# Designing a helical minibinder against a Seonamhaeicola maritimus protein

The target was a carboxypeptidase-like regulatory domain-containing protein from Seonamhaeicola maritimus, possibly just one domain of the full chain.

Target sequence: MKNFLFILVTLVTYSTFGQGFGSVVGTLGDAEENNAPLVYAHVKIKETGVTTQSDLSGVFQFELLNEGTYTLQLSFAGYESKELKINVASNKITEIKSSLGASSISFADLIALESTASREEKENSTEDN

Its site spanned strands and loops, with a hydrophobic patch around Val39, Tyr40 and Phe76 and an acidic edge made of Asp30, Glu32 and Glu33. A helix bearing Phe107 completed the surface. The binder had 66 residues, in two helices joined by a loop.

Starting binder: SLEELEEMLENLRRQLERVKEFREKVKEAGLPGSEVVLEMLDRPIRMMERAIMELEEEIERARRAQ

In silico complex, binder last:
Amino acid sequence: MKNFLFILVTLVTYSTFGQGFGSVVGTLGDAEENNAPLVYAHVKIKETGVTTQSDLSGVFQFELLNEGTYTLQLSFAGYESKELKINVASNKITEIKSSLGASSISFADLIALESTASREEKENSTEDN
Amino acid sequence: SLEELEEMLENLRRQLERVKEFREKVKEAGLPGSEVVLEMLDRPIRMMERAIMELEEEIERARRAQ
């Protein structure tokens, strides 16, 4: 009787701790290279500020996340940034596949910004009523 | 495996070339703000160059072990 009760209490104490977090594993591809692995890209969780980088296989990982909804910010120099909403579940691995394309911002856009600044100078030289 | 290392190296070399091409386009434009973009590109380029060198060494070691 005493040995059975001791074993039962021991089993209960082993069953509950260390199980409440989820993780994310993702693969990031280069859309310009037929989704070849995009290496050293930055991945940031907007809500927590935690960051990681993709590895030589394009793989990134986050561990020990409370369950919930997160926004991943994906970026790399010369590529267009992307945001993804994901759901993390307790005791599960959330798998993500995504890719980044070449930046759509061109140097013509930068020139257009300078033209806007010149237009503002013209507006300032004409007095408002 | 050696095949996997060689695939990683080839991919990394291609990615570095594309980033360097973007860097040259930024230099040629010579627009306000180009210097900030060039500075932002320096670190990822150096990281890729170092990783290429390390991969080349690993591949050489793996070839000698065969």

All structures and effects described here were computed, and remain plausible but untested predictions. Each trial mutated the best binder so far, called the template, and was compared with it.

## The first helix and the loop

Trial 1 was Leu12→Phe + Arg14→Lys. Leu12 had rested on the target's Val39, and Arg14 had formed a salt bridge with its Glu33. Predicted affinity was far lower, and the binder could not be placed reliably. The ring may have crowded Val39, or lysine may have been a poor substitute for arginine's longer, forked side chain.

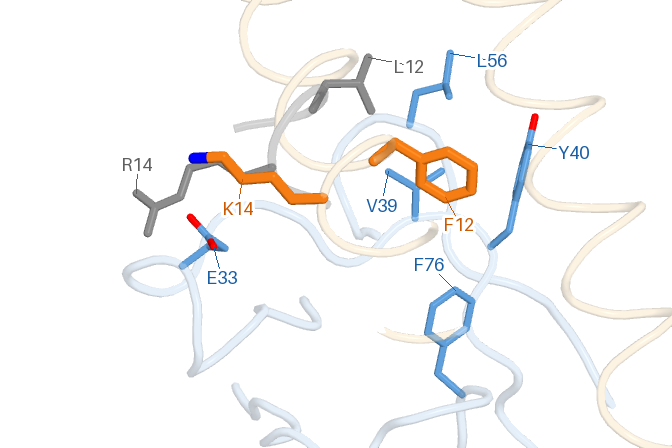
Leu12→Phe + Arg14→Lys near the target's Glu33 and Val39, with old side chains gray, new ones orange and target residues blue. The close-ups each come from a single predicted structure, whose polar contacts are dashed; the text follows the consensus of the predictions, so the two can differ.

In trial 2, Lys25→Arg replaced a residue that only grazed the target's Phe107. The modelled interaction was essentially unchanged, and the template stayed. Arginine found no lasting partner, as might be expected at the rim of an interface.

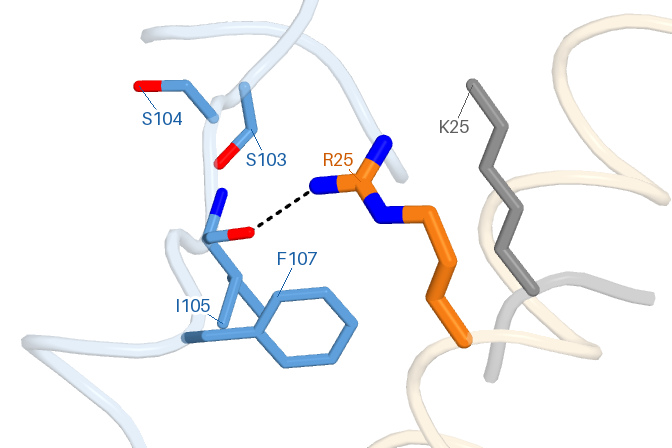
Lys25→Arg beside the target's Ile105 and Phe107.

Trial 3 combined Met8→Trp + Val26→Glu. Met8 had brushed the target's Leu56 and Ser57, while Val26 had leaned on its Phe107. The variant was a much poorer predicted binder, with no well-defined position on the target. A carboxylate pressed against an aromatic face could have been costly, although tryptophan's bulk was also a suspect.

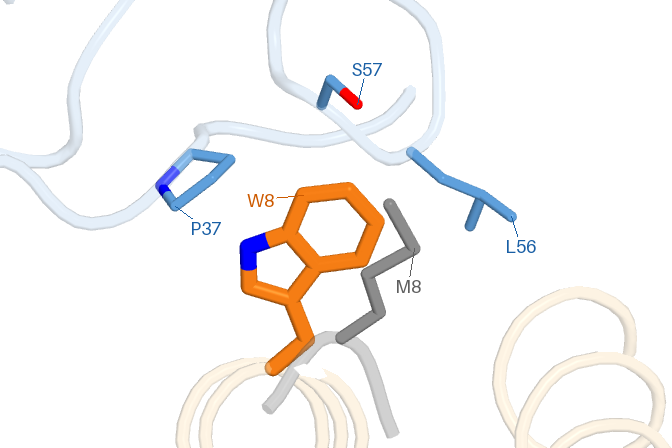
Met8→Trp near the target's Pro37, Leu56 and Ser57.

Asn11→Tyr + Arg14→His + Gln15→Tyr made up trial 4. Asn11 and Gln15 had hydrogen-bonded to the target backbone at Pro37 and Val39 respectively, with Gln15 also lying against Val39, and Arg14 had paired with Glu33. The modelled interaction became much weaker and the docking uncertain. Rigid rings probably could not reproduce this polar network, and histidine, being mostly neutral, offers little to an acid.

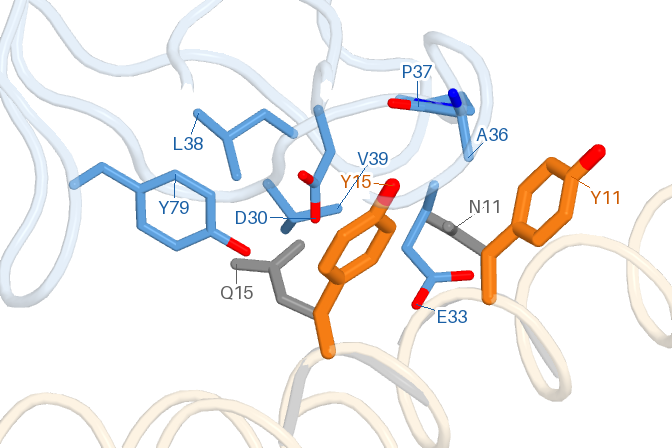
Asn11→Tyr and Gln15→Tyr, laid onto the template's pose, near the target's Pro37, Leu38 and Val39.

Trial 5, Asn11→Met + Gln15→Arg, replaced the same amides that bonded to the target backbone at Pro37 and Val39. Predicted affinity was again far lower, and no trustworthy complex emerged. Methionine cannot supply asparagine's hydrogen bond, and arginine may have put a charge in a largely nonpolar spot. Either could have been responsible.

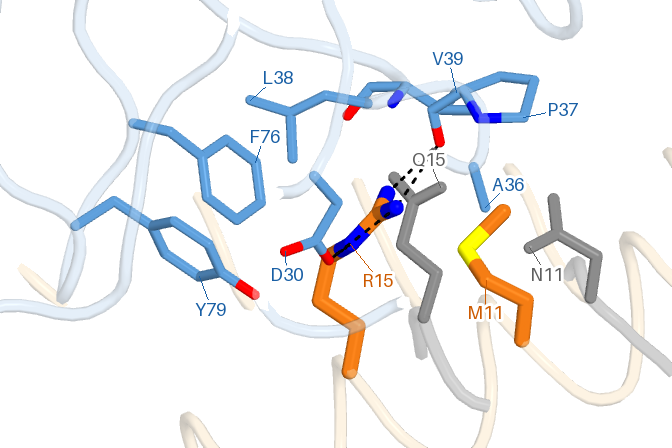
Asn11→Met + Gln15→Arg near the target's Pro37, Val39 and Phe76.

In trial 6, Arg14→Gln + Leu31→Val altered the partner of the target's Glu33 and a loop residue that had covered its Phe107 and Leu110. This was a poorer predicted binder, whose placement was also in doubt. Glutamine lacks the charge for a salt bridge and valine has less reach than leucine, so both ends of the interface may have loosened.

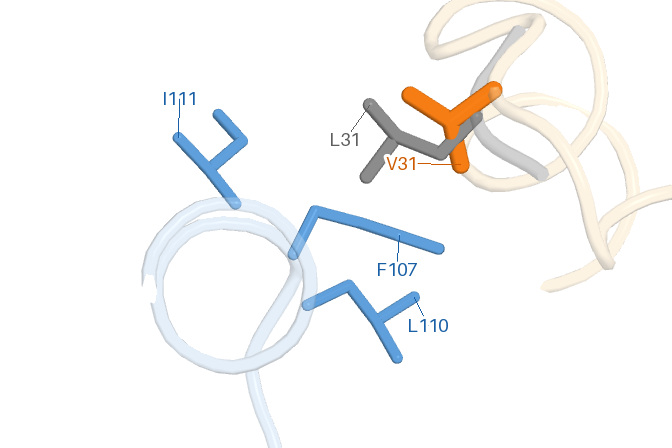
Leu31→Val, laid onto the template's pose, beside the target's Phe107, Leu110 and Ile111.

Trial 7 tested Val19→Thr, where valine had sat against the target's Phe76. Predicted affinity hardly moved, and valine was retained. Threonine only skimmed the ring, but its similar size and branching probably made it tolerable.

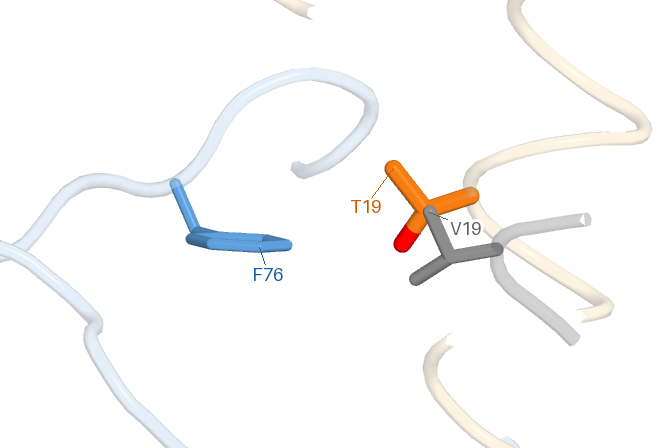
Val19→Thr beside the target's Phe76.

Ala29→Val, in trial 8, enlarged a side chain that had touched the target's Phe107. The variant was an equivalent predicted binder and was not adopted. Valine met the same ring, suggesting that there was room for extra bulk but little to gain from it.

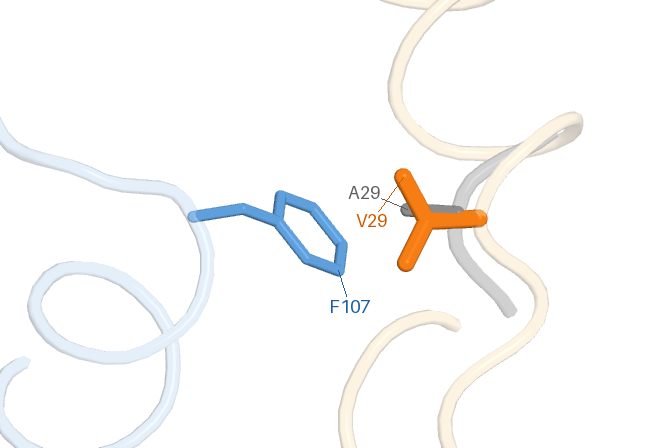
Ala29→Val beside the target's Phe107, with the old binder laid onto the new pose.

## The second helix and the central patch

Trial 9 introduced Met40→Glu on the binder's second helix, where methionine had made no consistent contact with the target. The modelled interaction got stronger, and this variant became the template. Glutamate had no regular partner either, so the contacts did not explain the gain. A polar residue may simply have suited the binder's own surface better.

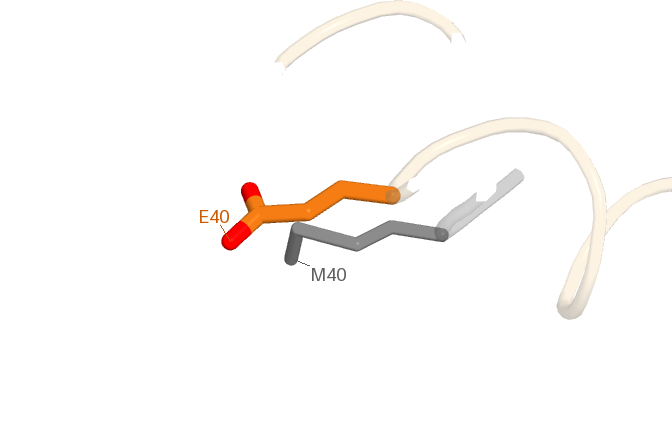
Met40→Glu, with no target residue close enough to be drawn.

Trial 10 paired Lys25→Glu + Met47→Gln. In this template Lys25 lay on the target's Phe107, and Met47 on its Tyr40. Predicted affinity was higher, and both mutations were carried forward. Glu25 just reached the target's Ile105, while Gln47 stayed against Tyr40 and added a hydrogen bond to the target's Gln53. Glutamine can pack with its stem and bond with its tip, which offered a plausible reason, though neither mutation was tested alone.

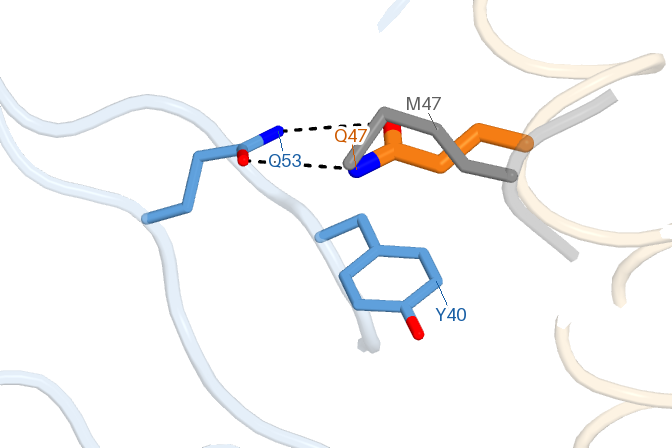
Met47→Gln beside the target's Tyr40 and Gln53.

Gln15→Leu + Arg43→Met followed in trial 11. Gln15 had touched the target's Val39 and bonded to its backbone, whereas Arg43 had no stable target contact. The result was a better predicted binder and the new template. Leu15 nestled among the target's Leu38, Val39 and Phe76, while Met43 stayed clear. The binder's Arg18 gained packing against Tyr79 and its Phe22 against Ala77, although its Pro44 left Phe76. Hydrophobic burial at position 15 probably outweighed the lost hydrogen bond, but Met43 could have helped indirectly.

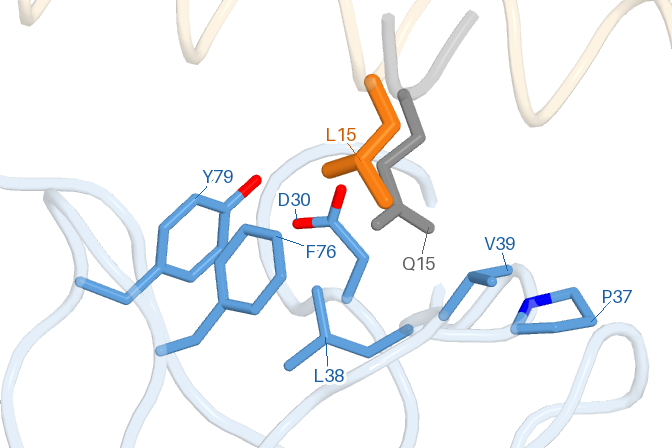
Gln15→Leu among the target's Leu38, Val39 and Phe76.

Trial 12 was Gln47→Arg alone, at the residue that lay on the target's Tyr40 and bonded to its Gln53. The modelled interaction got far weaker. Arginine kept both the packing and the hydrogen bond, so the contacts gave no explanation. Its extra length or partly buried charge may have carried a penalty.

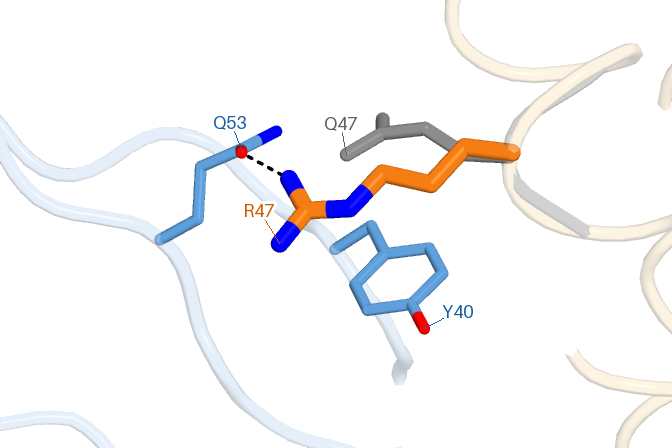
Gln47→Arg beside the target's Tyr40 and Gln53, with the old binder laid onto the new pose.

In trial 13, Met48→Phe changed a residue that by then rested on the target's Phe76. Predicted affinity was higher, and Phe48 entered the template. Its ring spanned the target's Val39, Tyr40 and Phe76, and probably filled this aromatic patch more completely than flexible methionine had. The binder's Leu12 also reached the target's Leu56. At the acidic edge, Arg14 moved its salt bridge to Asp30 while still lying against Glu33, and Arg18 lost its salt bridge to Glu33.

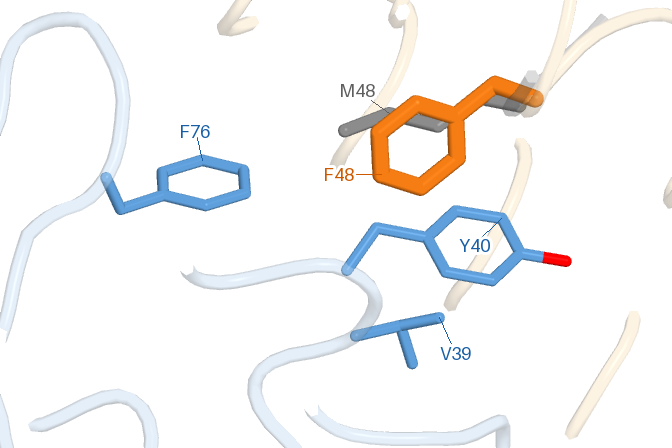
Met48→Phe against the target's Val39, Tyr40 and Phe76.

## The aromatic and acidic flanks

Trial 14 tried Val26→Tyr + Gln47→Tyr. Val26 had contacted the target's Phe107, and Gln47 its Tyr40 and Gln53. The variant proved a poorer predicted binder. Each tyrosine kept its aromatic neighbour, and the binder's Pro44 met Tyr40, but the hydrogen bond to Gln53 disappeared. The binder also lost contact between Leu15 and the target's Leu38, and between Leu31 and Ala108, along with a hydrogen bond from Glu25 to the Phe107 backbone. Such scattered losses suggested that the added bulk had shifted the binder.

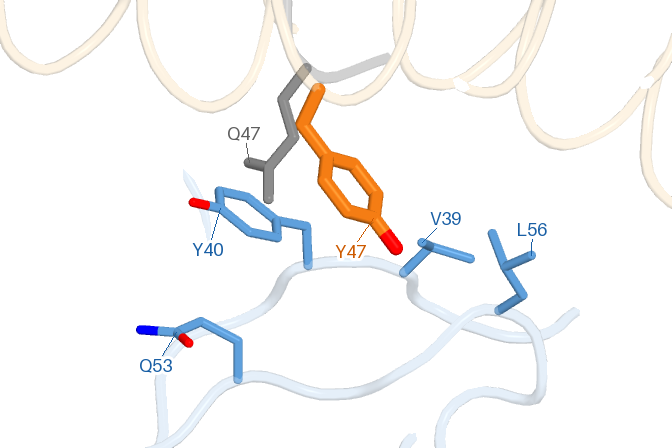
Gln47→Tyr near the target's Tyr40, Gln53 and Leu56.

Trial 15 brought Arg18→Met + Val26→Met. Arg18 had lain along the target's Glu32 and Tyr79, hydrogen-bonding to the latter, and Val26 had sat on its Phe107. Predicted affinity was much lower, with no dependable bound arrangement. Methionine at position 18 could mimic arginine's stem but not its charged, hydrogen-bonding head. The longer side chain at position 26 may also have fitted badly.

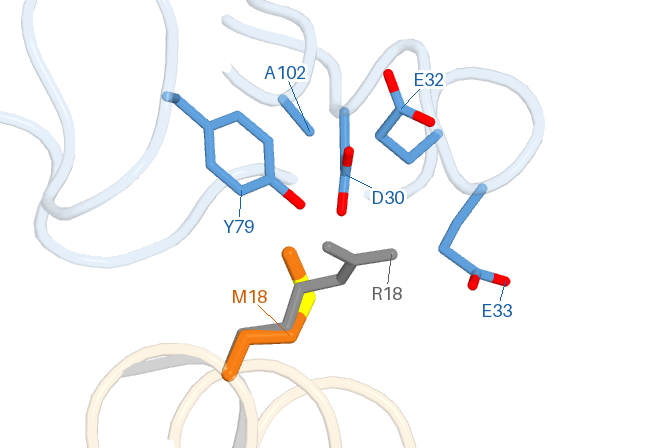
Arg18→Met, laid onto the template's pose, near the target's Glu32, Glu33 and Tyr79.

In trial 16, Arg18→Leu + Phe22→Ser replaced that same partner of the target's Glu32 and Tyr79, plus a ring that had covered its Ala77, Gly78 and Phe107. The modelled interaction was far weaker, and the binder's position could not be established. Leucine offered no polar group to the acidic edge, and serine probably left a gap over the small target residues that the ring had covered. Their separate costs remained unknown.

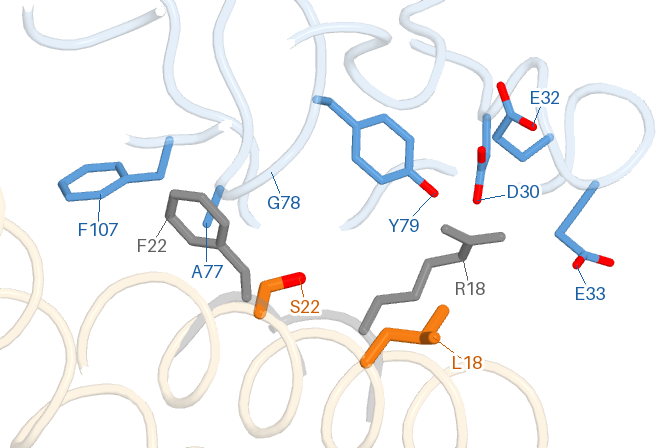
Arg18→Leu + Phe22→Ser, laid onto the template's pose, near the target's Glu32, Gly78, Tyr79 and Phe107.

Trial 17 joined Leu12→Val + Leu31→Tyr + Pro44→Leu. Leu12 had touched the target's Val39 and Leu56, Leu31 had touched its Ala108, and Pro44 had no persistent contact. The modelled interaction got stronger, and all three mutations passed into the template. Tyr31 settled on the target's Ile111. Val12 only brushed Val39 and Leu56, Leu44 grazed Tyr40, Gln53 and Ala77, and Glu25 lost its hydrogen bond to the Phe107 backbone. Tyrosine's reach along the target helix may have helped, as may removing a proline from the binder's helix, but no single mutation could be credited.

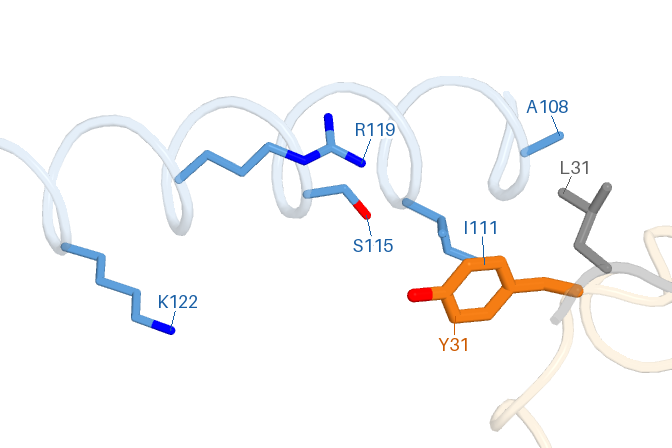
Leu31→Tyr near the target's Ala108, Ile111 and Ser115.

Glu25→Leu, in trial 18, replaced a side chain in only glancing contact with the target's Phe107. Predicted affinity stayed about level, so glutamate remained. Leucine did lie against the ring, but this peripheral contact apparently added little.

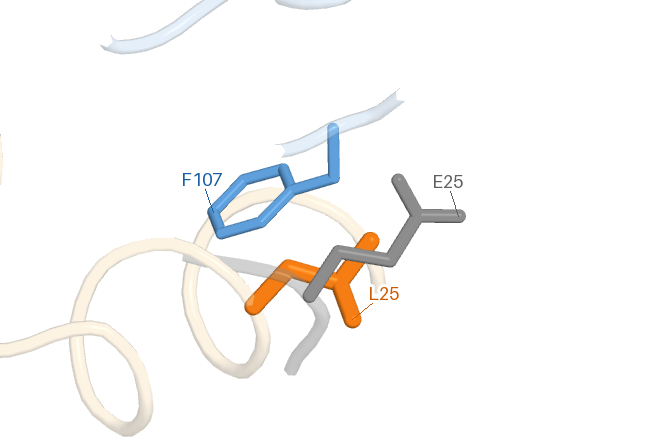
Glu25→Leu beside the target's Phe107.

## The interface as a whole

The best design came from trial 17. It was a far better predicted binder than the starting sequence, and its interface was modelled with confidence. It carried Leu12→Val + Gln15→Leu + Lys25→Glu + Leu31→Tyr + Met40→Glu + Arg43→Met + Pro44→Leu + Met47→Gln + Met48→Phe.

Final binder: SLEELEEMLENVRRLLERVKEFREEVKEAGYPGSEVVLEELDMLIRQFERAIMELEEEIERARRAQ

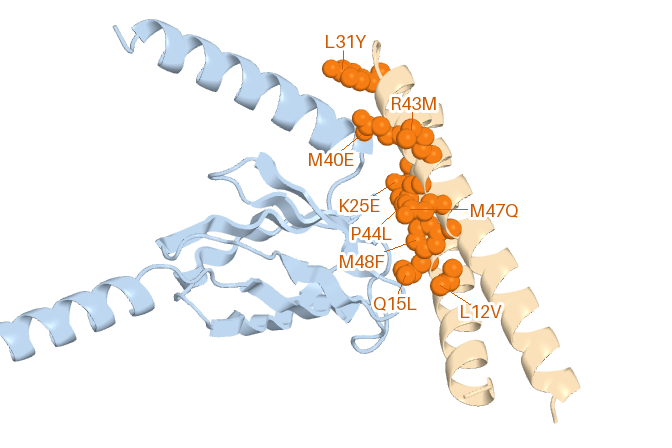
The final complex, with the target pale blue, the binder pale orange and side chains that differ from the start as orange spheres.

The predictions favored a hydrophobic centre over the target's Leu38, Val39, Tyr40 and Phe76. The binder supplied it with leucine at position 15 and phenylalanine at 48, the latter supported by a single mutation, with the smaller Val19 and Ala51 alongside. Toward the target's helix, the favored arrangement had Phe22 across Ala77, Gly78 and Phe107, a compact valine at 26 against Phe107, and Tyr31 on Ile111.

Around that centre, the predictions favored well-matched polar groups on the binder: Asn11 for the Pro37 backbone, Arg14 for Asp30 and Glu33, Arg18 for Glu32 and Tyr79, and Gln47 for Tyr40 and Gln53. Binder positions 25 and 29 tolerated the substitutions tried singly, without benefit.

The clearest thing to avoid was arginine at binder position 47. Every variant that replaced the binder's Asn11, Arg14, Arg18, Phe22 or Val26 also had lower predicted affinity, as did those with tyrosine or arginine at 15. Those mutations always came with others, so they are grounds for caution rather than individually established rules.